# Designing a nanobody against a Leptospira TRL-like protein

A phenylalanine with tyrosines nearby marks this site on a TRL-like family protein from Leptospira, a surface built mostly of strands bearing aromatic, acidic and basic side chains. All structures and binding effects described here come from computer prediction, not experiment.

Target sequence: MMISLYYKTNFPKFWTRNLTNKLILHRTLIFTAIACSFLSISCASSGFGTQGLLYEDQKISMMETGLSASKEGIACAKSYLGLLALGDASVESSQNNGNIREIASIELETYNFLGIYAKLCTITKGN

Starting nanobody: EVQLVESGGGVVQPGGSLRLSCVASRIPVEYYNLAWYRQTPGNQRDWLATIRPSGKLSYADSVKGRFTVSRDNAKNTVYLQMNSLRPEDTALYYCRDYDYNYWGQGTLVTVSS

Structure prediction before any mutation:
């Protein structure tokens, strides 16, 4: 009798709390879904080339003349969590960084590191 | 504030070797475009070599085959190994960051008998 009542009293908590736990679970699931949606939107991207979700390291040639080059300039634009996109990856900025008067080649490199940090770099070589 | 500190410069005889170091602060060298330059008095800084985040290396034709760039991510340091040094390699050597456009103070290399 006493052991049976003890077990029954321990199980009523399950019944009365089931509805509140279900409501808390639904709110938690909704917040989790919203948070996952924001994290998906927040993934960093270079915005160019093929997409690597976890890692990206690719080179894309834009122009090649076959001329030799004695100088190199690099200019990059960066993305942080997909929320901020900053920088100047123009050919002009890349050229100025290398003090290049005559362009021999232009390449793009894209980087993505775990979707947290992405970078698009313009590499200009010339004289 | 990013700081680049070069070291390892000195006096060496022609045909000798020297290794320069560039220690970076506040940036992980593995994610940045870093380059070596040199400057002689009265002249512009000449580009020598670049190491990219991917590990890809680029060299100026004047130093290709004699100079080698490497990096140690644990020490946050980029190295320039200079072999078969010539008197014309005498210069002030700089480390540069393209991402934020910072320069080090330079380390002097003298190649003379």
């Amino acid at each position: 009798m006493m052991i049976s009542l003890y077990y029954k009293t321990n199980f009523p908590k399950f019944w009365t709390r089931n509805l509140t736990n279900k409501l808390i679970l639904h709110r938690t699931l909704i917040f989790t879904a919203i948070a996952c949606s924001f994290l998906s939107i927040s993934c960093a991207s270079s915005g160019f080339g093929t997409q690597g979700l976890l890692y990206e390291d690719q080179k894309i040639s834009m122009m090649e003349t076959g001329l030799s080059a004695s100088k190199e300039g690099i200019a990059c634009a960066k993305s942080y969590l997909g929320l901020l996109a900053l920088g100047d990856a123009s050919v002009e900025s890349s050229q100025n960084n290398g003090n290049i008067r005559e362009i021999a080649s232009i390449e793009l490199e894209t980087y993505n590191f775990l979707g947290i940090y992405a970078k698009l770099c313009t590499i200009t070589k010339g004289n | 504030e990013v700081q680049l500190v070069e070291s390892g410069g000195g006096v060496v005889q022609p045909g000798g070797s020297l290794r320069l170091s560039c220690v970076a602060s506040r940036i992980p060298v593995e994610y940045y475009n870093l380059a070596w330059y040199r400057q002689t008095p009265g002249n512009q800084r000449d580009w020598l070599a670049t190491i990219r985040p991917s590990g890809k290396l680029s060299y100026a034709d004047s130093v290709k085959g004699r100079f080698t760039v490497s990096r140690d991510n644990a020490k946050n340091t980029v190295y320039l190994q200079m072999n078969s040094l010539r008197p014309e390699d005498t210069a002030l050597y700089y480390c540069r960051d393209y991402d934020y456009n910072y320069w080090g103070q330079g380390t002097l290399v003298t190649v003379s008998s």

Numbering is sequential along each chain rather than following an antibody scheme. Every swap is in the nanobody, and each step is compared with the current lead, the best design so far.

## Step 1

Q: In CDR1, N33 rests against target I74, while S54 in CDR2 only grazes target D57, E109 and Y111. What do N33I and S54R do?

A: The modelled interface improves greatly, making this the current lead. I33 packs against target Y111 and K119, and R54 forms a salt bridge with target D57. Added nonpolar contact and charge pairing may both contribute.

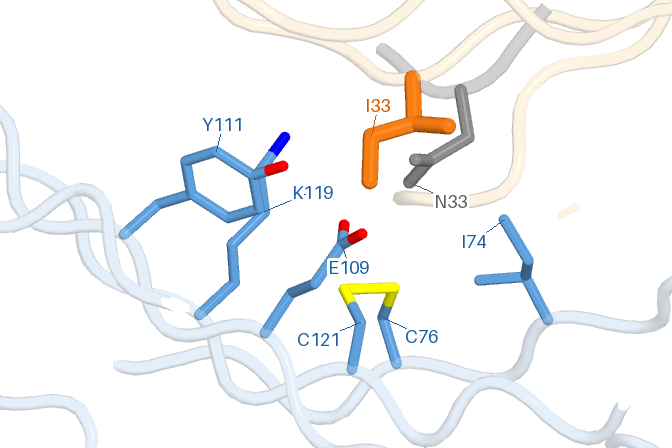
N33I near target I74, Y111 and K119, with the old side chain gray, the new one orange and target residues blue. Dashes in these pictures mark polar contacts in a single prediction; the discussion ignores those that don't recur across predictions.

## Step 2

Q: Y32 contacts target Y117, Y98 contacts target I74 and N97, and Y100 hydrogen-bonds to target Y80. How do Y32R, Y98R and Y100M fare?

A: They are predicted to impair binding. The pose shifts and R98 pairs with target E72, but R32 and M100 find no stable partner. The new salt bridge apparently cannot offset the lost packing.

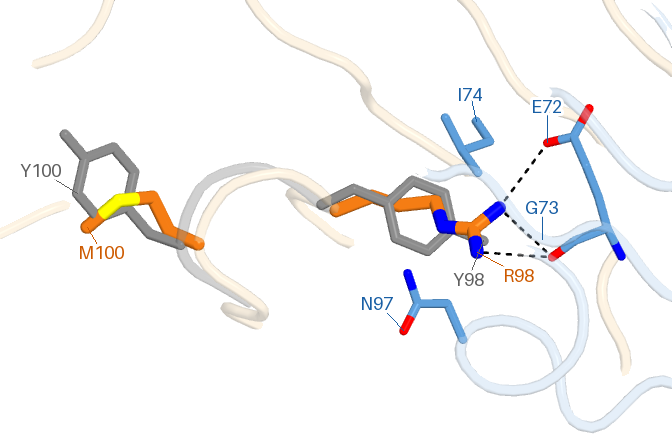
Y98R and Y100M with target E72, I74 and N97, the old binder overlaid on the new pose.

## Step 3

Q: Y31 lies against target F113, and its backbone hydrogen-bonds to target K119. Y100 still engages target Y80. What follows from Y31F and Y100F?

A: Predicted binding is essentially unchanged, so the current lead stays. Both rings keep their packing, and only the hydrogen bond to Y80 disappears. Neither hydroxyl seems important.

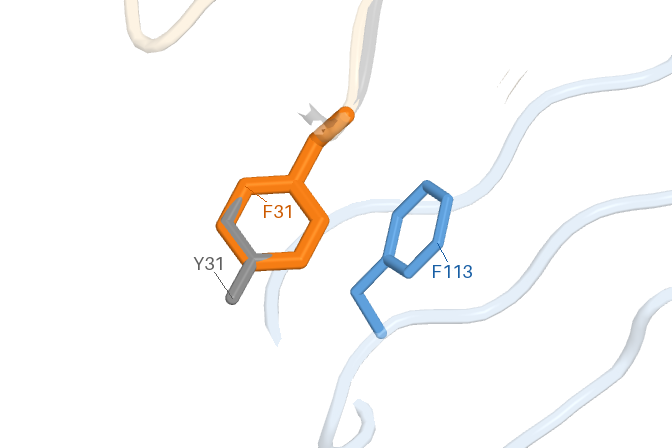
Y31F beside target F113.

## Step 4

Q: R52 forms salt bridges with target E72 and E109, and Y98 touches target I74 and N97. What about R52Y with Y98N?

A: The calculation strongly disfavors them and yields no reliable placement of the nanobody. Removing the positive charge between the glutamates is a plausible cause, though Y98N may share responsibility.

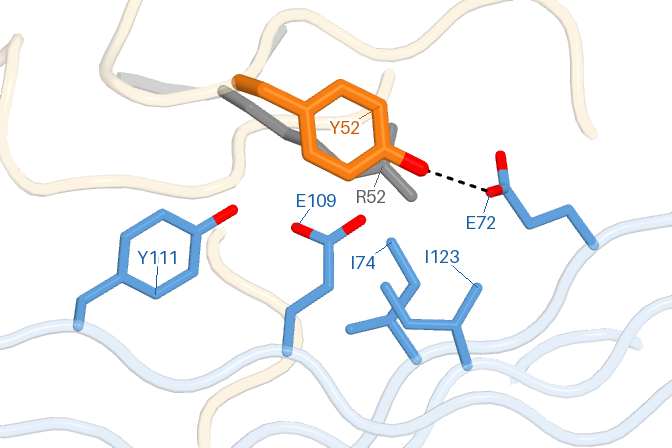
R52Y among target E72, I74 and E109.

## Step 5

Q: P53 sits against target Y111 and F113, and R54 pairs with target D57. How does the design respond to P53M and R54F?

A: It is predicted to bind worse. M53 touches target Y111 and K119, while F54 lies against target Y55, D57 and Y111. This packing probably makes a poor substitute for the salt bridge and proline's fit against F113.

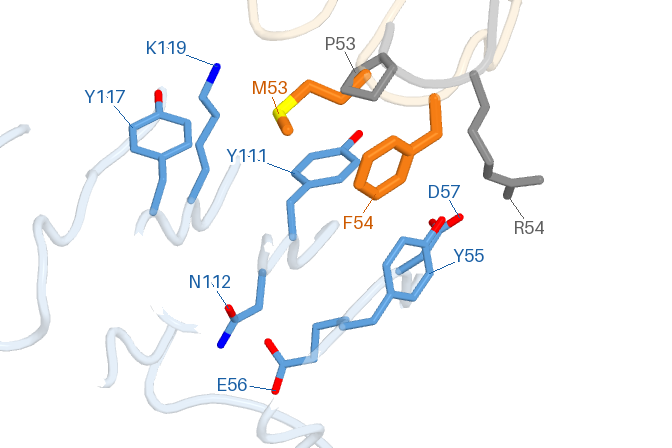
P53M and R54F near target Y55, D57 and Y111.

## Step 6

Q: P28 has no steady partner, Y32 touches target Y117, and Y100 engages target Y80. What comes of P28I, Y32W and Y100D?

A: The trio is predicted to boost binding and joins the current lead. I28 remains unengaged, W32 keeps the contact with Y117, and D100 forms a salt bridge with target K78. That charge pair is an attractive explanation, although it is not tested alone.

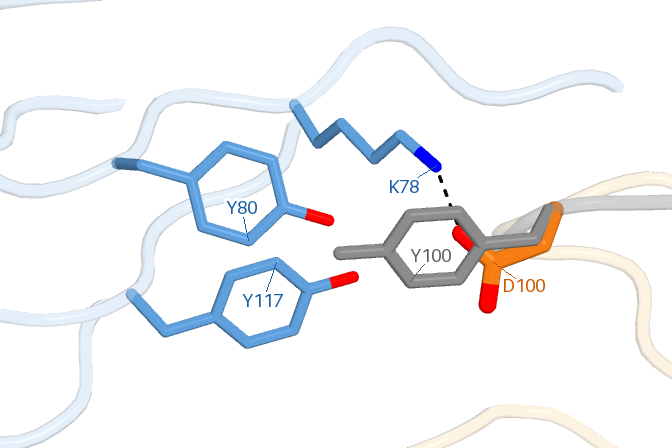
Y100D near target K78 and Y80.

## Step 7

Q: T50 hydrogen-bonds to target E72, and Y98 rests on target I74 and N97. What is the effect of T50A and Y98I?

A: The modelled interface improves, and both swaps are carried forward. A50 merely brushes E72 and I74, while I98 packs against I74. Isoleucine may suit this nonpolar spot, but the contacts do not clearly explain the gain.

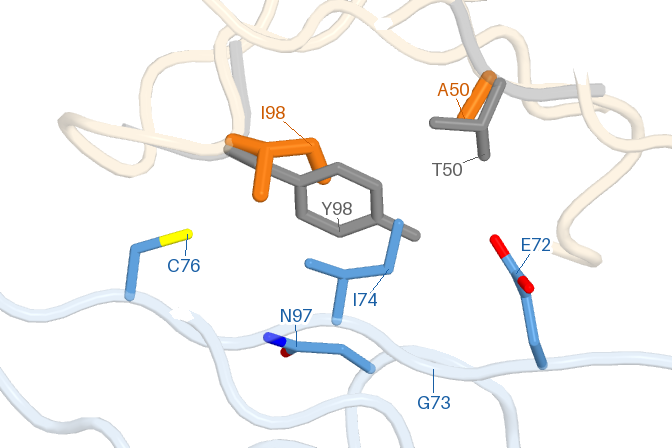
Y98I and T50A near target E72, I74 and N97.

## Step 8

Q: P53 contacts target Y111 and F113, with R54 paired to target D57. How do P53S and R54E fare?

A: The pair is predicted to diminish binding sharply. S53 retains the packing and hydrogen-bonds to target K119. E54 hydrogen-bonds to target Y55 but puts negative charge beside D57, which also loses its salt bridge to nanobody K56. Repulsion likely outweighs the new bonds.

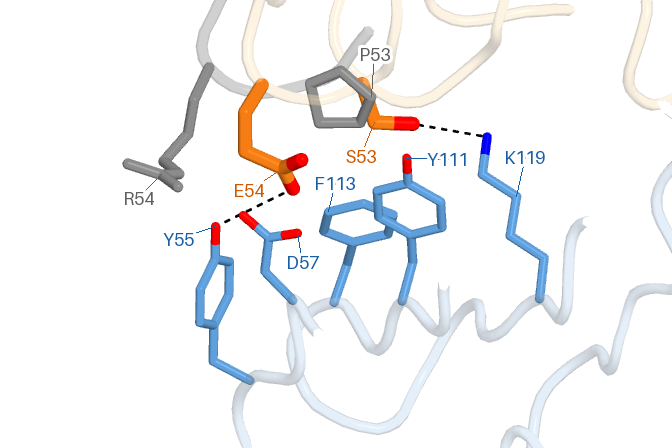
P53S and R54E near target Y55, D57 and K119.

## Step 9

Q: Y31 covers target F113, and D100 pairs with target K78. What happens with Y31G and D100G?

A: The modelled interface deteriorates badly. G31 keeps its backbone bond to target K119 but leaves F113, and G100 has no lasting contact. Nanobody W32 and R54 also lose their partners, suggesting that the removed side chains help hold the loops in place.

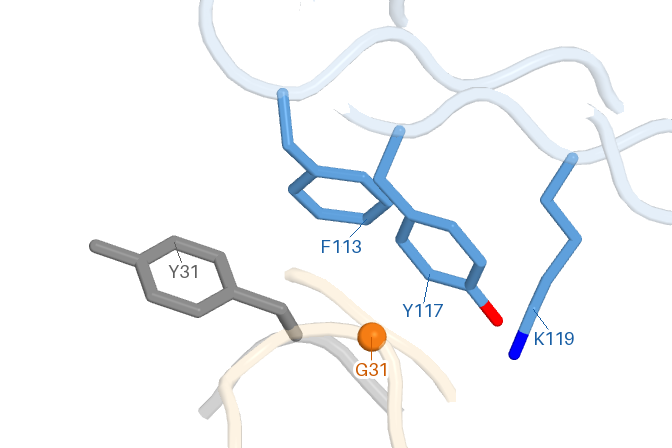
Y31G near target F113, Y117 and K119.

## Step 10

Q: Y31 lies on target F113, and I98 on target I74. What do Y31N and I98L do?

A: This version is disfavored by the calculation. Both new residues keep the same partners, so the contacts alone give no explanation. A small polar amide may cover F113 less well than a ring, or leucine may fit I74 less snugly.

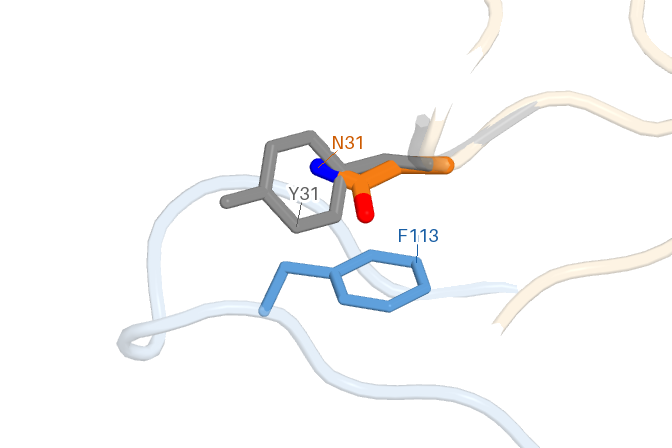
Y31N beside target F113.

## Step 11

Q: W32 packs against target Y117, and D100 pairs with target K78. How does the design take W32P and D100L?

A: It is predicted to bind much worse. Neither replacement holds a contact, and nanobody Y31 loses target F113 and K119. Proline may distort CDR1, while leucine cannot complement lysine's charge.

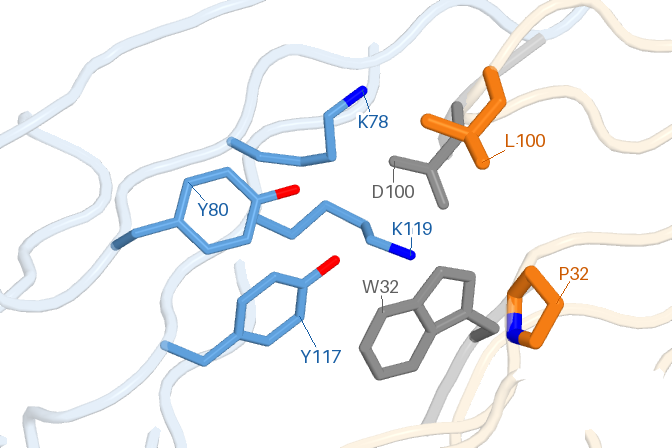
W32P and D100L near target K78, Y80 and Y117.

## Step 12

Q: R52 bridges target E72 and E109, S58 hydrogen-bonds to E72, and D100 pairs with target K78. What results from R52H, S58R and D100K?

A: They are predicted to impair binding severely, and no dependable pose emerges. Histidine is shorter than arginine and mostly neutral, and K100 would face another lysine. Either could matter, as could the bulk of R58.

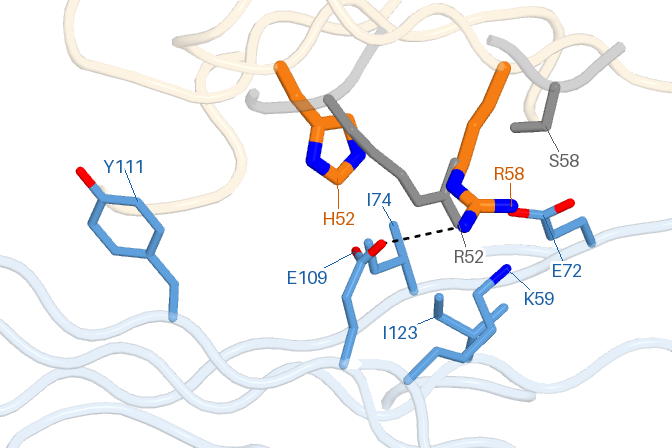
R52H and S58R near target K59, E72 and E109.

## Step 13

Q: P53 touches target Y111 and F113, and S58 bonds to target E72. What about P53K with S58D?

A: The modelled interface deteriorates markedly. K53 pairs with target D57, but nanobody K56 loses that pairing, and Y31 and W32 lose their aromatic partners. D58 sits beside E72, where like charges probably repel.

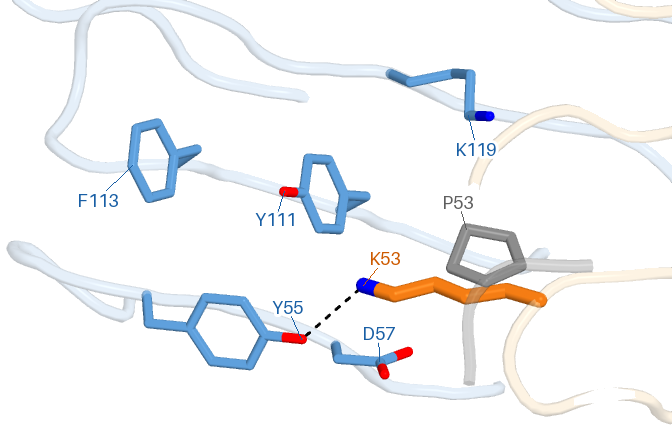
P53K near target D57, Y111 and F113.

## Step 14

Q: R52 pairs with target E72 and E109, while S58 hydrogen-bonds to E72. What do R52L and S58T bring?

A: The calculation strongly disfavors the pair. T58 preserves the hydrogen bond, but L52 only skims target I74, E109, Y111 and I123. Since the swap at 58 is conservative, the missing arginine is the likelier cause.

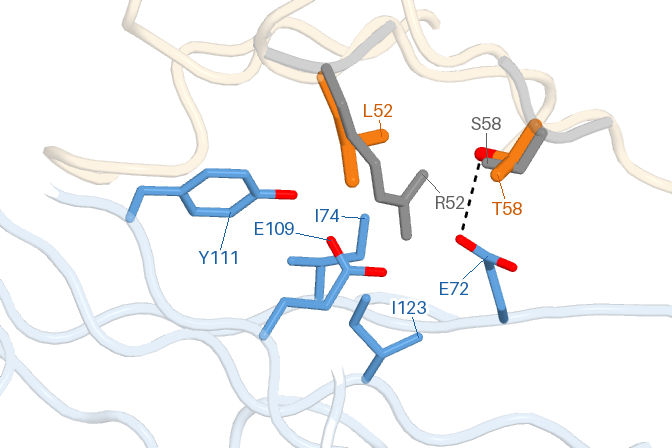
R52L and S58T near target E72, I74 and E109.

## Step 15

Q: Y31 contacts target F113, R52 target E72 and E109, and R54 target D57. How do Y31G, R52L and R54Q fare?

A: The design is predicted to bind far worse, with no trustworthy pose. Removing the ring and both positive charges presumably leaves too little to orient the nanobody.

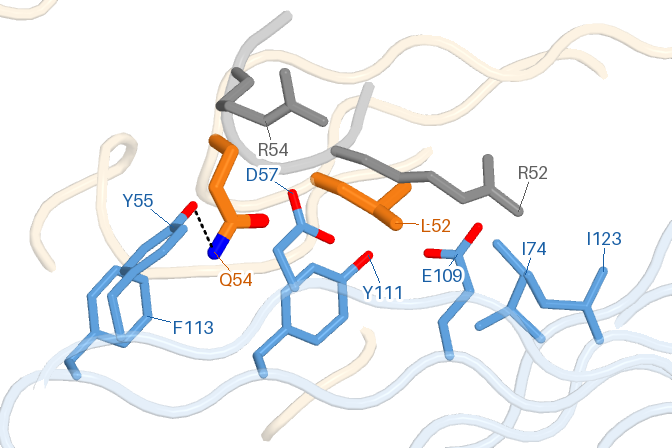
R52L and R54Q near target D57, E109 and Y111.

## Step 16

Q: Y31 rests on target F113, and W32 on target Y117. What follows from Y31F and W32Y?

A: The modelled interface holds about level, and the current lead stays. Both contacts persist, suggesting that these aromatic rings are largely interchangeable and that tryptophan contributes little to the gain in step 6.

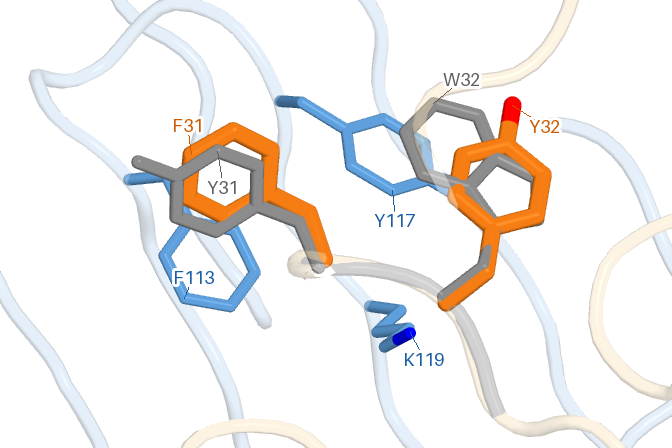
Y31F and W32Y near target F113, Y117 and K119.

## What this target wants

The best design is the one from step 7, carrying P28I, Y32W, N33I, T50A, S54R, Y98I and Y100D. It is predicted to bind far better than the start, with a confidently modelled interface.

Final nanobody: EVQLVESGGGVVQPGGSLRLSCVASRIIVEYWILAWYRQTPGNQRDWLAAIRPRGKLSYADSVKGRFTVSRDNAKNTVYLQMNSLRPEDTALYYCRDIDDNYWGQGTLVTVSS

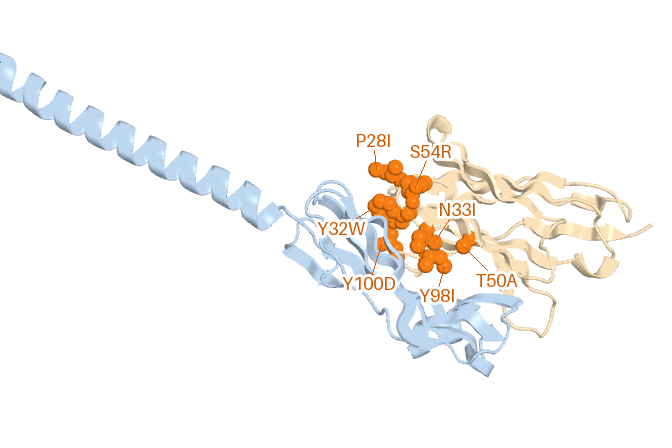
The final complex, with the target pale blue, the nanobody pale orange and side chains that differ from the start as orange spheres.

Because swaps come in groups, individual preferences remain inferences. The predictions favor matched charges: arginine at nanobody 52 for target E72 and E109, arginine at 54 for target D57, and aspartate at 100 for target K78, alongside nanobody D99 paired with target K119. A small neutral hydrogen-bond donor at 58 suits E72.

They also favor aromatic rings at nanobody 31 and 32 against target F113 and Y117, proline at 53 against target Y111 and F113, and isoleucines at 33 and 98, which both end up against target I74. Alanine suffices at 50.

The calculations argue against replacing R52, putting acids at 54 or 58, giving up the rings at 31 and 32, or trading D100 for glycine, leucine or lysine.